A binder for this site has to cover exposed nonpolar side chains while accommodating the charged and polar groups beside them. The target is a DUF1048 domain-containing protein from Aeromicrobium marinum, and its largely helical site sets phenylalanine, leucine and methionine among lysine, arginine, histidine and acidic residues.

Target sequence: MTMFLTRMLADKRRYRQYRAAVHELPESHRAAVTALERYFHTAGMISDGQVVLTMLDDLLDLFRSAAAAGSSVHDVVGDDPIEFAEAFLGNYDEGRWIVKERTRLLAAIRAAT

Starting minibinder, 68 residues: PPHLTDRDKYHLLYGFLFPFPNDAAAEIFFRILARAHGGDLAAARAWVREHFPDGPNKRRLERIFRRQ

Co-folded model of the target and the binder:
């Protein structure tokens, strides 16, 4: 209980560091990261703060590397931003509580049949 | 003792890190925070006052608390 709230305070500090680095990106790249973060906020269903922040750090690293290489947002995301976002999000399934719920559903139905 | 489900943790984490989309999300956050404090609303409010940075989320939570 106290451990989760205490962990959340550390997660906030890590998030603030992430946001500071996002603000150093070129405007187009910052806008893209912000939009993707908003999408992941809704679609991710991640209940583990370390997984969320690892995902956000990885997203930042991807766009920071692209900016350093002179690559555009389109070069990173491609023509289908939703497909990109879902493929990216799929790397973090271990933190998504919906994955646990799917497993529970499968087990419960199997037991009932 | 209060048990936090994955959904509870999601609401606490996202409400603390990200902007609330509406008052309903902030009310859910506050209720779960109170449960994490054994149902003590004053303790939940004190936690908000101490740990939330000044900003829209903190102002929204304080407004919701004052309506109690």
């Amino acid at each position: 209980m106290t451990m989760f709230l205490t962990r959340m305070l550390a997660d906030k500090r890590r998030y603030r560091q992430y946001r500071a680095a996002v603000h150093e990106l070129p405007e187009s790249h910052r806008a893209a990261v912000t939009a993707l973060e908003r999408y992941f906020h809704t679609a991710g269903m991640i209940s583990d703060g370390q997984v969320v922040l690892t995902m956000l750090d990885d997203l930042l690293d991807l766009f920071r590397s692209a900016a350093a290489a002179g690559s555009s947002v389109h070069d990173v995301v491609g023509d289908d931003p939703i497909e990109f976002a879902e493929a990216f999000l799929g790397n973090y399934d271990e933190g998504r509580w919906i994955v646990k719920e799917r497993t529970r559903l499968l087990a419960a139905i199997r037991a009932a049949t | 003792p209060p048990h936090l489900t994955d959904r509870d943790k999601y609401h606490l984490l996202y409400g603390f890190l990200f902007p609330f989309p509406n008052d309903a999300a902030a009310e859910i956050f506050f209720r779960i925070l109170a449960r994490a404090h054994g149902g003590d609303l004053a303790a939940a409010r004190a936690w908000v006052r101490e740990h939330f940075p000044d900003g829209p989320n903190k102002r929204r939570l304080e407004r919701i608390f004052r309506r109690q």

Every complex described here was modelled, and every outcome was predicted from those models, not measured.

At the start, the binder's first helix supplied most of the interface. Its K9, L12, L13 and F16 lay across the target's F4, M8 and L9, while its D6, Y10 and Y14 reached a region that included the target's H41, M45, W97 and K100. Binder L17 and F18 met target Y15, and binder L33, W47 and H51, from the other two helices, added cover over target L5, M8 and L9.

Step 1 swapped L13F in the first helix, and the modelled interaction got weaker. The leucine had rested against target M8 and G49, whereas the phenylalanine variant could not be placed reliably. A glycine lets a neighbouring side chain come close to the backbone, so there may have been little room for a rigid ring. The leucine stayed.

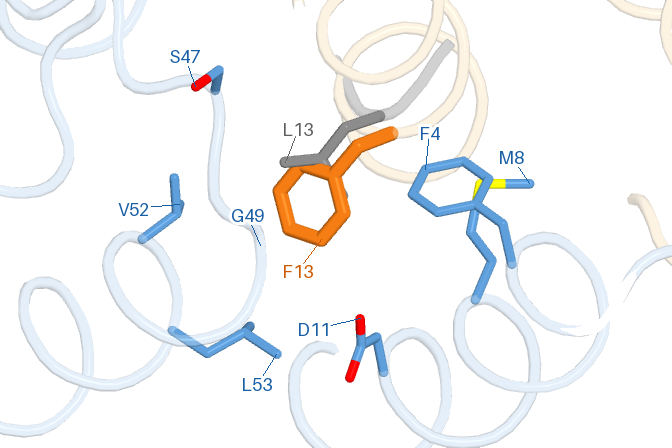
L13F is shown with the old side chain in gray, the new one in orange, and target residues including M8, G49 and V52 in blue. These views use one predicted model apiece and draw its polar contacts as dashes; the text follows the consensus of the predictions, so the two can differ.

Y10T, in the same helix, weakened the predicted interaction in step 2. The tyrosine had hydrogen-bonded to the backbone of target H41 and leaned on M45. No dependable pose emerged with threonine, whose hydroxyl probably sat too close to the helix to span that gap, and the swap was dropped.

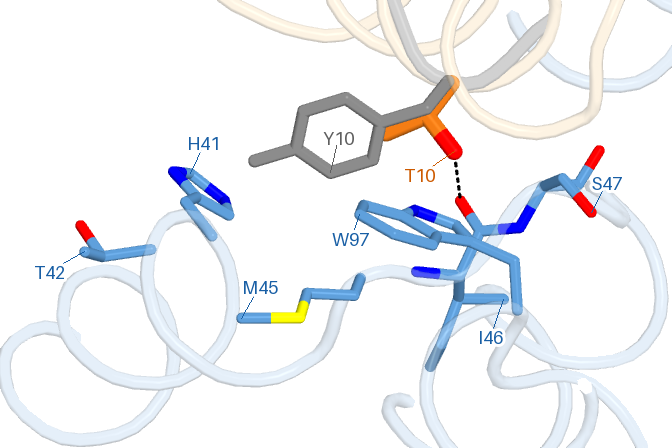
Y10T is shown near target H41, M45 and W97.

Step 3 tried D6N, also in the first helix, and the computed interaction weakened. The aspartate had formed a salt bridge with target K100 and touched W97. Asparagine has much the same size without the charge, which suggested that the salt bridge mattered, although the variant's placement was too uncertain to confirm it. The starting sequence remained the best design so far.

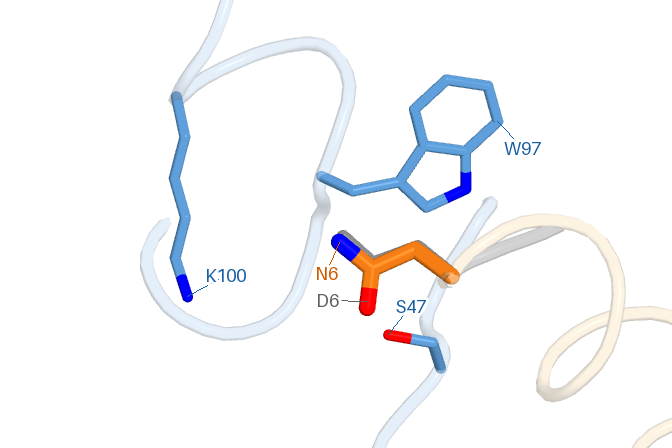
D6N is shown with target S47, W97 and K100.

Step 4 paired L17F, at the end of the first helix, with F18S in the following loop, leaving the modelled interaction about the same. Position 17 gave up target K12 but stayed against Y15 and added a backbone hydrogen bond to it. Position 18 lost target Y15 and E37, retaining H41. New contacts elsewhere, from binder R7, K9 and L13 to target W97, S47 and F4 respectively, may have offset the losses. Neither swap was kept.

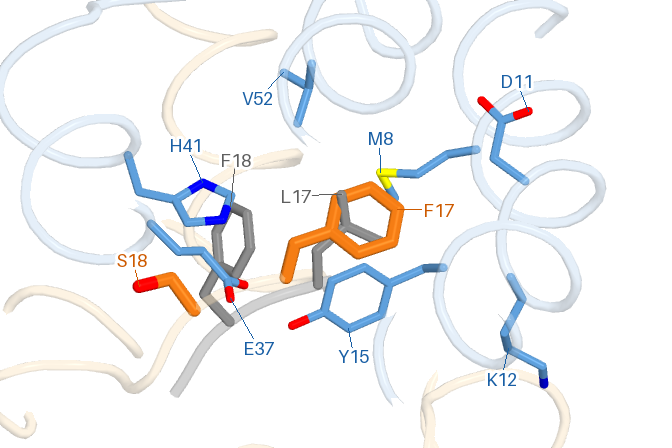
L17F and F18S are shown among target residues including K12, Y15, E37 and H41.

With D6E and Y10F together in step 5, the predicted interaction got weaker. Glutamate lengthened the side chain that had paired with target K100, and phenylalanine removed the hydroxyl that presumably bonded to the H41 backbone. The variant had no trustworthy pose, and either change could have been responsible. Both were discarded.

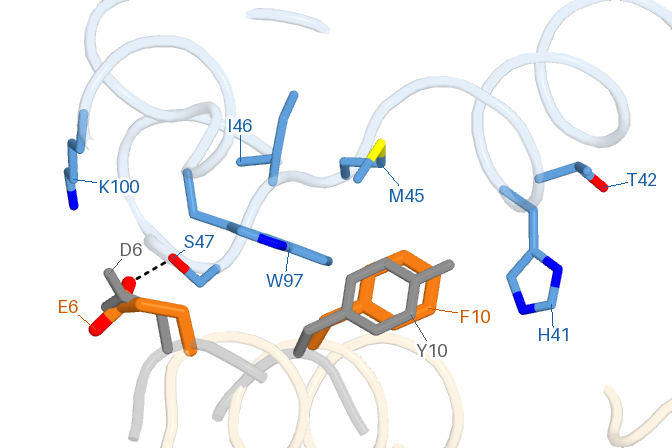
D6E and Y10F are shown near target H41, M45, W97 and K100.

Step 6 made P53I in the loop after the third helix, and the modelled interaction got stronger. Proline had touched target K12; isoleucine lay against R16 instead, while binder L17 lost its contact with target Y15. The branched side chain may have suited the arginine's hydrocarbon stem, or removing proline may have relaxed the loop. This became the best design so far.

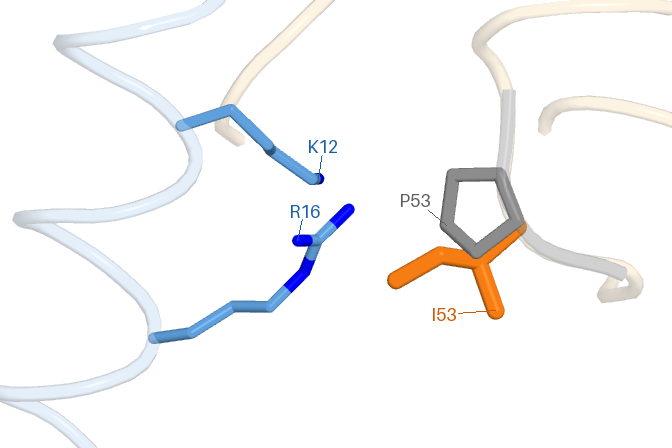
P53I is shown with target K12 and R16.

The computed interaction became far weaker when step 7 introduced W47Y in the third helix. Tryptophan had spanned target L5, M8 and L9, and with tyrosine the binder's position was uncertain. A smaller ring tipped with a hydroxyl was plausibly a poor cover for that broad, oily patch. The tryptophan was retained.

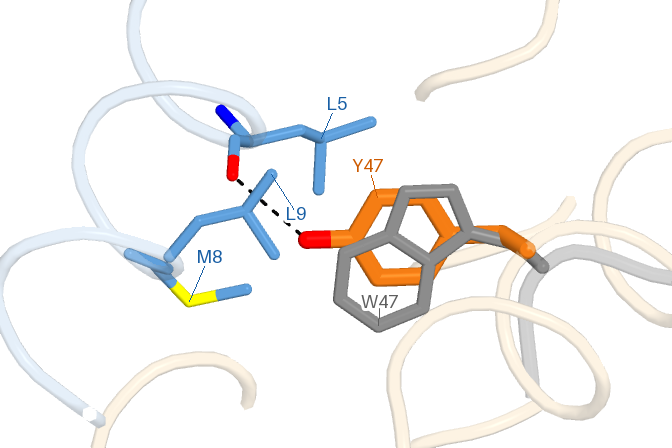
W47Y is shown with target L5, M8 and L9.

Step 8 put L4E in the binder's opening loop and weakened the predicted interaction. Leucine had covered target F4, but glutamate found no lasting partner, as might be expected of a charged group offered to a phenyl ring. A new contact between binder L12 and target M1 apparently did not compensate, and the swap was dropped.

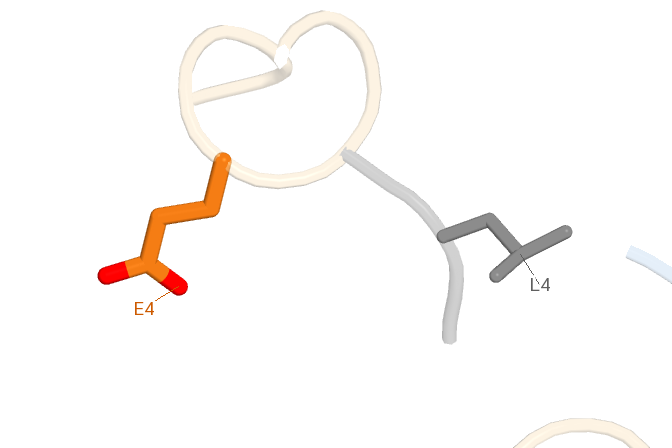
L4E is shown with the old binder laid onto the new pose and no target residue close enough to draw.

F18T, in step 9, left the modelled interaction essentially unchanged. The ring had rested on target Y15 and H41, whereas threonine only grazed these and E37. Binder D6 gained a hydrogen bond to target S47 and binder L17 regained target Y15, but binder Y14 lost a hydrogen bond it had by then formed to the target's I46 backbone. These shifts may have cancelled out, and the swap was not kept.

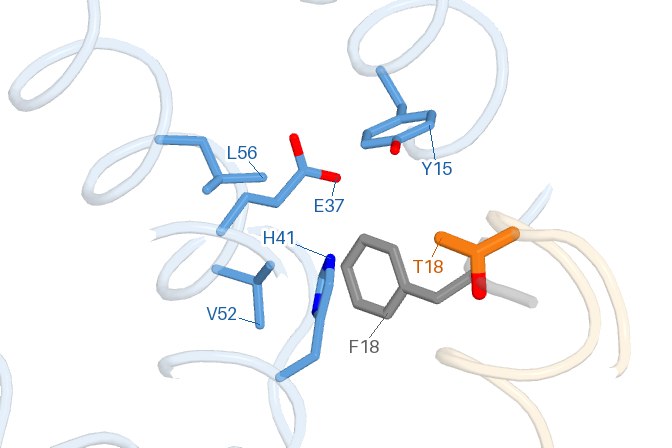
F18T is shown near target Y15, E37 and H41.

Step 10 tried F18Y at the same loop position, and the predicted interaction strengthened. Tyrosine preserved the ring's contacts with target Y15 and H41 and added a hydrogen bond to E37, likely because it held a hydroxyl farther out than serine or threonine could. Binder D6, Y10 and L17 also picked up target S47, W97 and Y15 respectively, so the new bond may have been only part of the reason. F18Y was carried forward with P53I.

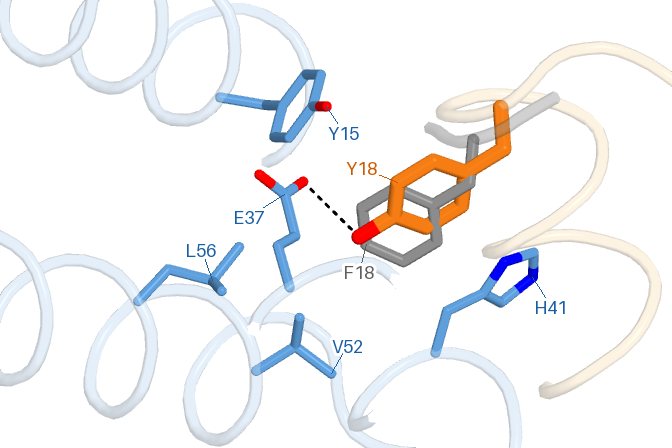
F18Y is shown near target Y15, E37 and H41.

Step 11 combined T5S in the opening loop with I32A in the second helix, and the computed interaction held about level. Neither position engaged the target consistently before or after. Binder L13 slipped off target M8 at no evident cost, and both swaps were set aside.

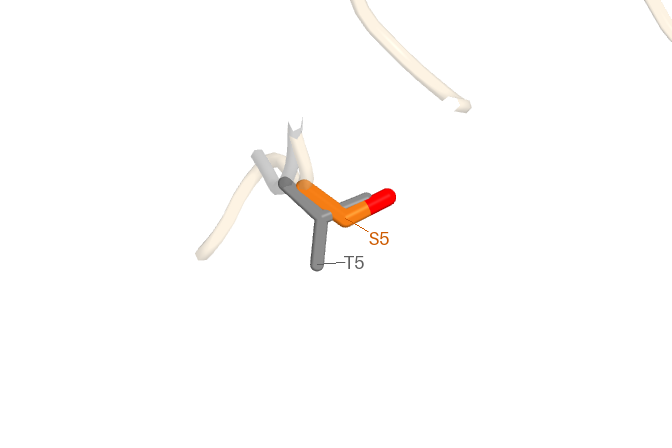
T5S is shown with no target residue near enough to draw.

In step 12, Y14R in the first helix and N22D in the following loop made the modelled interaction stronger. Tyrosine had touched target H41 and bonded to the I46 backbone; arginine stayed against H41 and hydrogen-bonded to its backbone and to T42, a role suited to a long side chain with several donors. Position 22 had no regular partner in either form.

Binder R7, K9 and Y10 gained target W97, S47 and I46 respectively. Meanwhile, binder D6 lost its bond to target S47, and binder Y18 lost target Y15 and the bond to E37. The arginine offered the more visible explanation, but neither swap was tested alone. Both joined the best design so far.

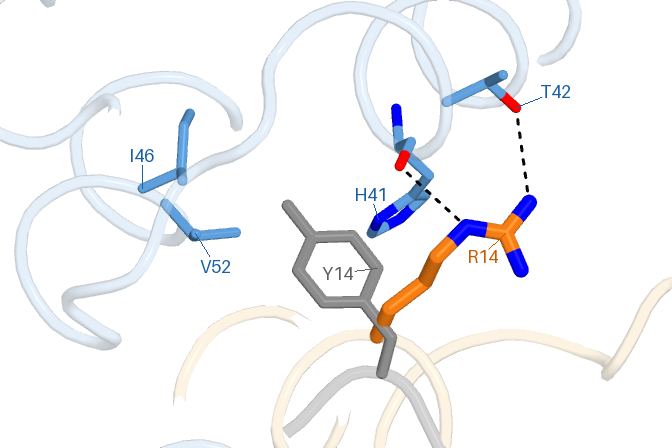
Y14R is shown with target H41, T42, I46 and V52.

A34L, in the second helix, made no appreciable difference to the predicted interaction in step 13. Neither alanine nor leucine settled against the target, so the added bulk seemingly had nothing to cover. Alanine stayed.

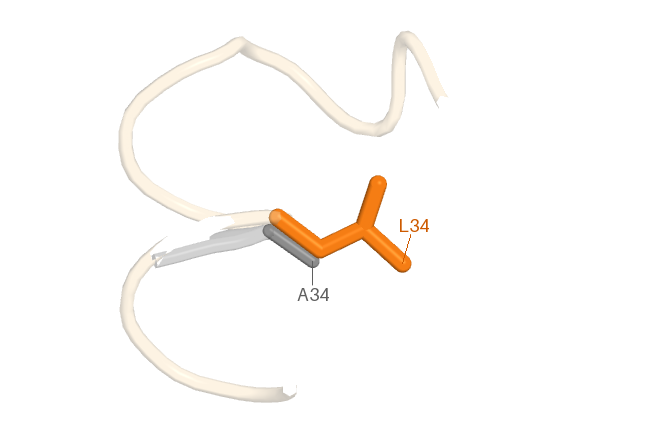
A34L is shown with no target residue within drawing range.

Step 14 tested T5S alone, and the modelled interaction stayed much as it was. Serine, like threonine, made no persistent contact with the target, consistent with the lost methyl group having little role there. The swap was not adopted.

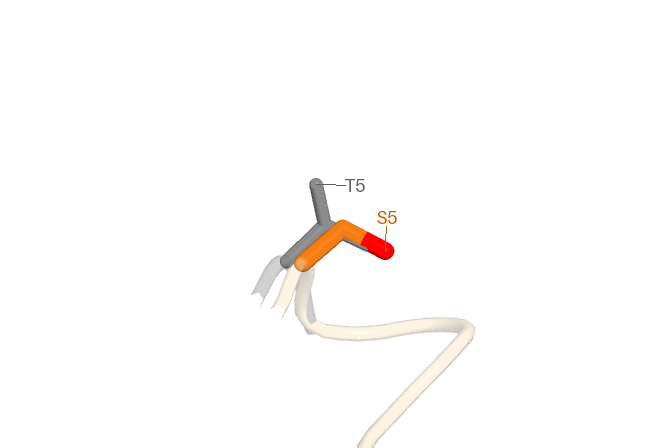
T5S is shown without target residues, none being close enough to draw.

Step 15 introduced L17K at the end of the first helix, and the computed interaction got much weaker. Leucine had lain against target K12 and Y15, while the lysine variant could not be positioned with confidence. Phenylalanine had been tolerated here alongside F18S, so a positive charge beside target K12 was a likelier problem than size. Leucine was kept.

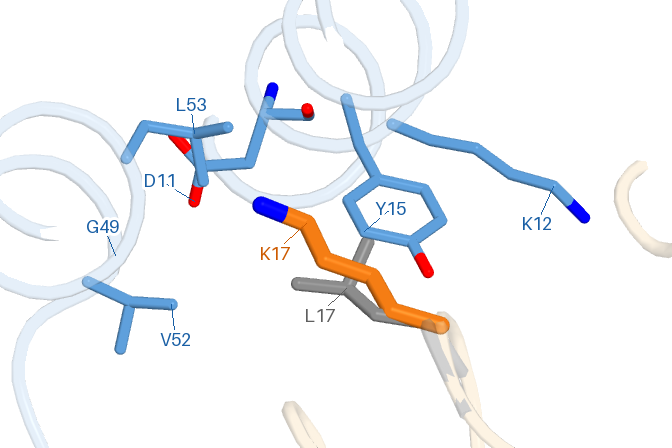
L17K is shown with the variant laid onto the earlier design's pose, near target D11, K12 and Y15.

Step 16 applied L13F to the updated design and sharply weakened the modelled interaction. By then the leucine nestled among target F4, M8, S47, D48 and G49. Phenylalanine kept only G49 and reached V52. Binder K9 also lost target S47, and binder Y10 lost target I46 and its bond to the H41 backbone, suggesting that the ring had pushed the helix out of its seat. The swap was rejected.

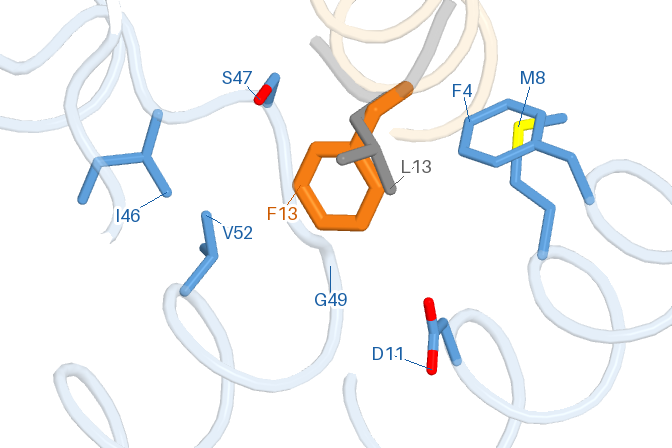
L13F is shown among target residues including F4, M8, S47, G49 and V52.

The best design overall came from step 12 and carried Y14R, F18Y, N22D and P53I. Its predicted interaction was far stronger than that of the start, and its interface was modelled with confidence.

Final sequence: PPHLTDRDKYHLLRGFLYPFPDDAAAEIFFRILARAHGGDLAAARAWVREHFIDGPNKRRLERIFRRQ

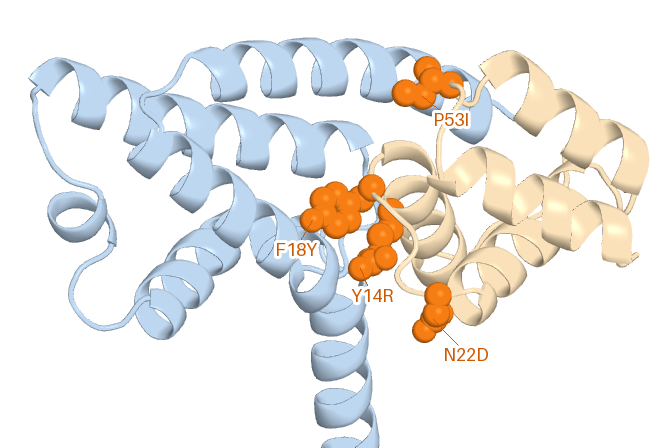
The final complex is shown with the target in pale blue, the binder in pale orange, and side chains that differ from the start as orange spheres.

The predictions favored nonpolar cover for the target's F4, L5, M8 and L9, with leucine at binder position 4, leucine rather than phenylalanine at 13, and tryptophan at 47. Binder L12, F16, L33 and H51 shared that patch but were never varied. Binder position 17 suited a nonpolar side chain against target K12 and Y15. On the polar side, the models preferred aspartate at binder position 6 for target K100 and tyrosine at 10 for the target's H41 backbone, with arginine at 14, tested only alongside N22D, reaching target H41 and T42.

Tyrosine at binder position 18 and isoleucine at 53 were also favored, though for less certain reasons: in the final model Y18 lay against target R38 and H41 without its bond to E37, and I53 had no steady contact. Swaps at binder positions 5, 32 and 34 offered no predicted gain. The changes the predictions argued against were glutamate at 4, loss of the charge at 6, a short side chain at 10 and, most strongly, a phenyl ring at 13, lysine at 17 and tyrosine at 47.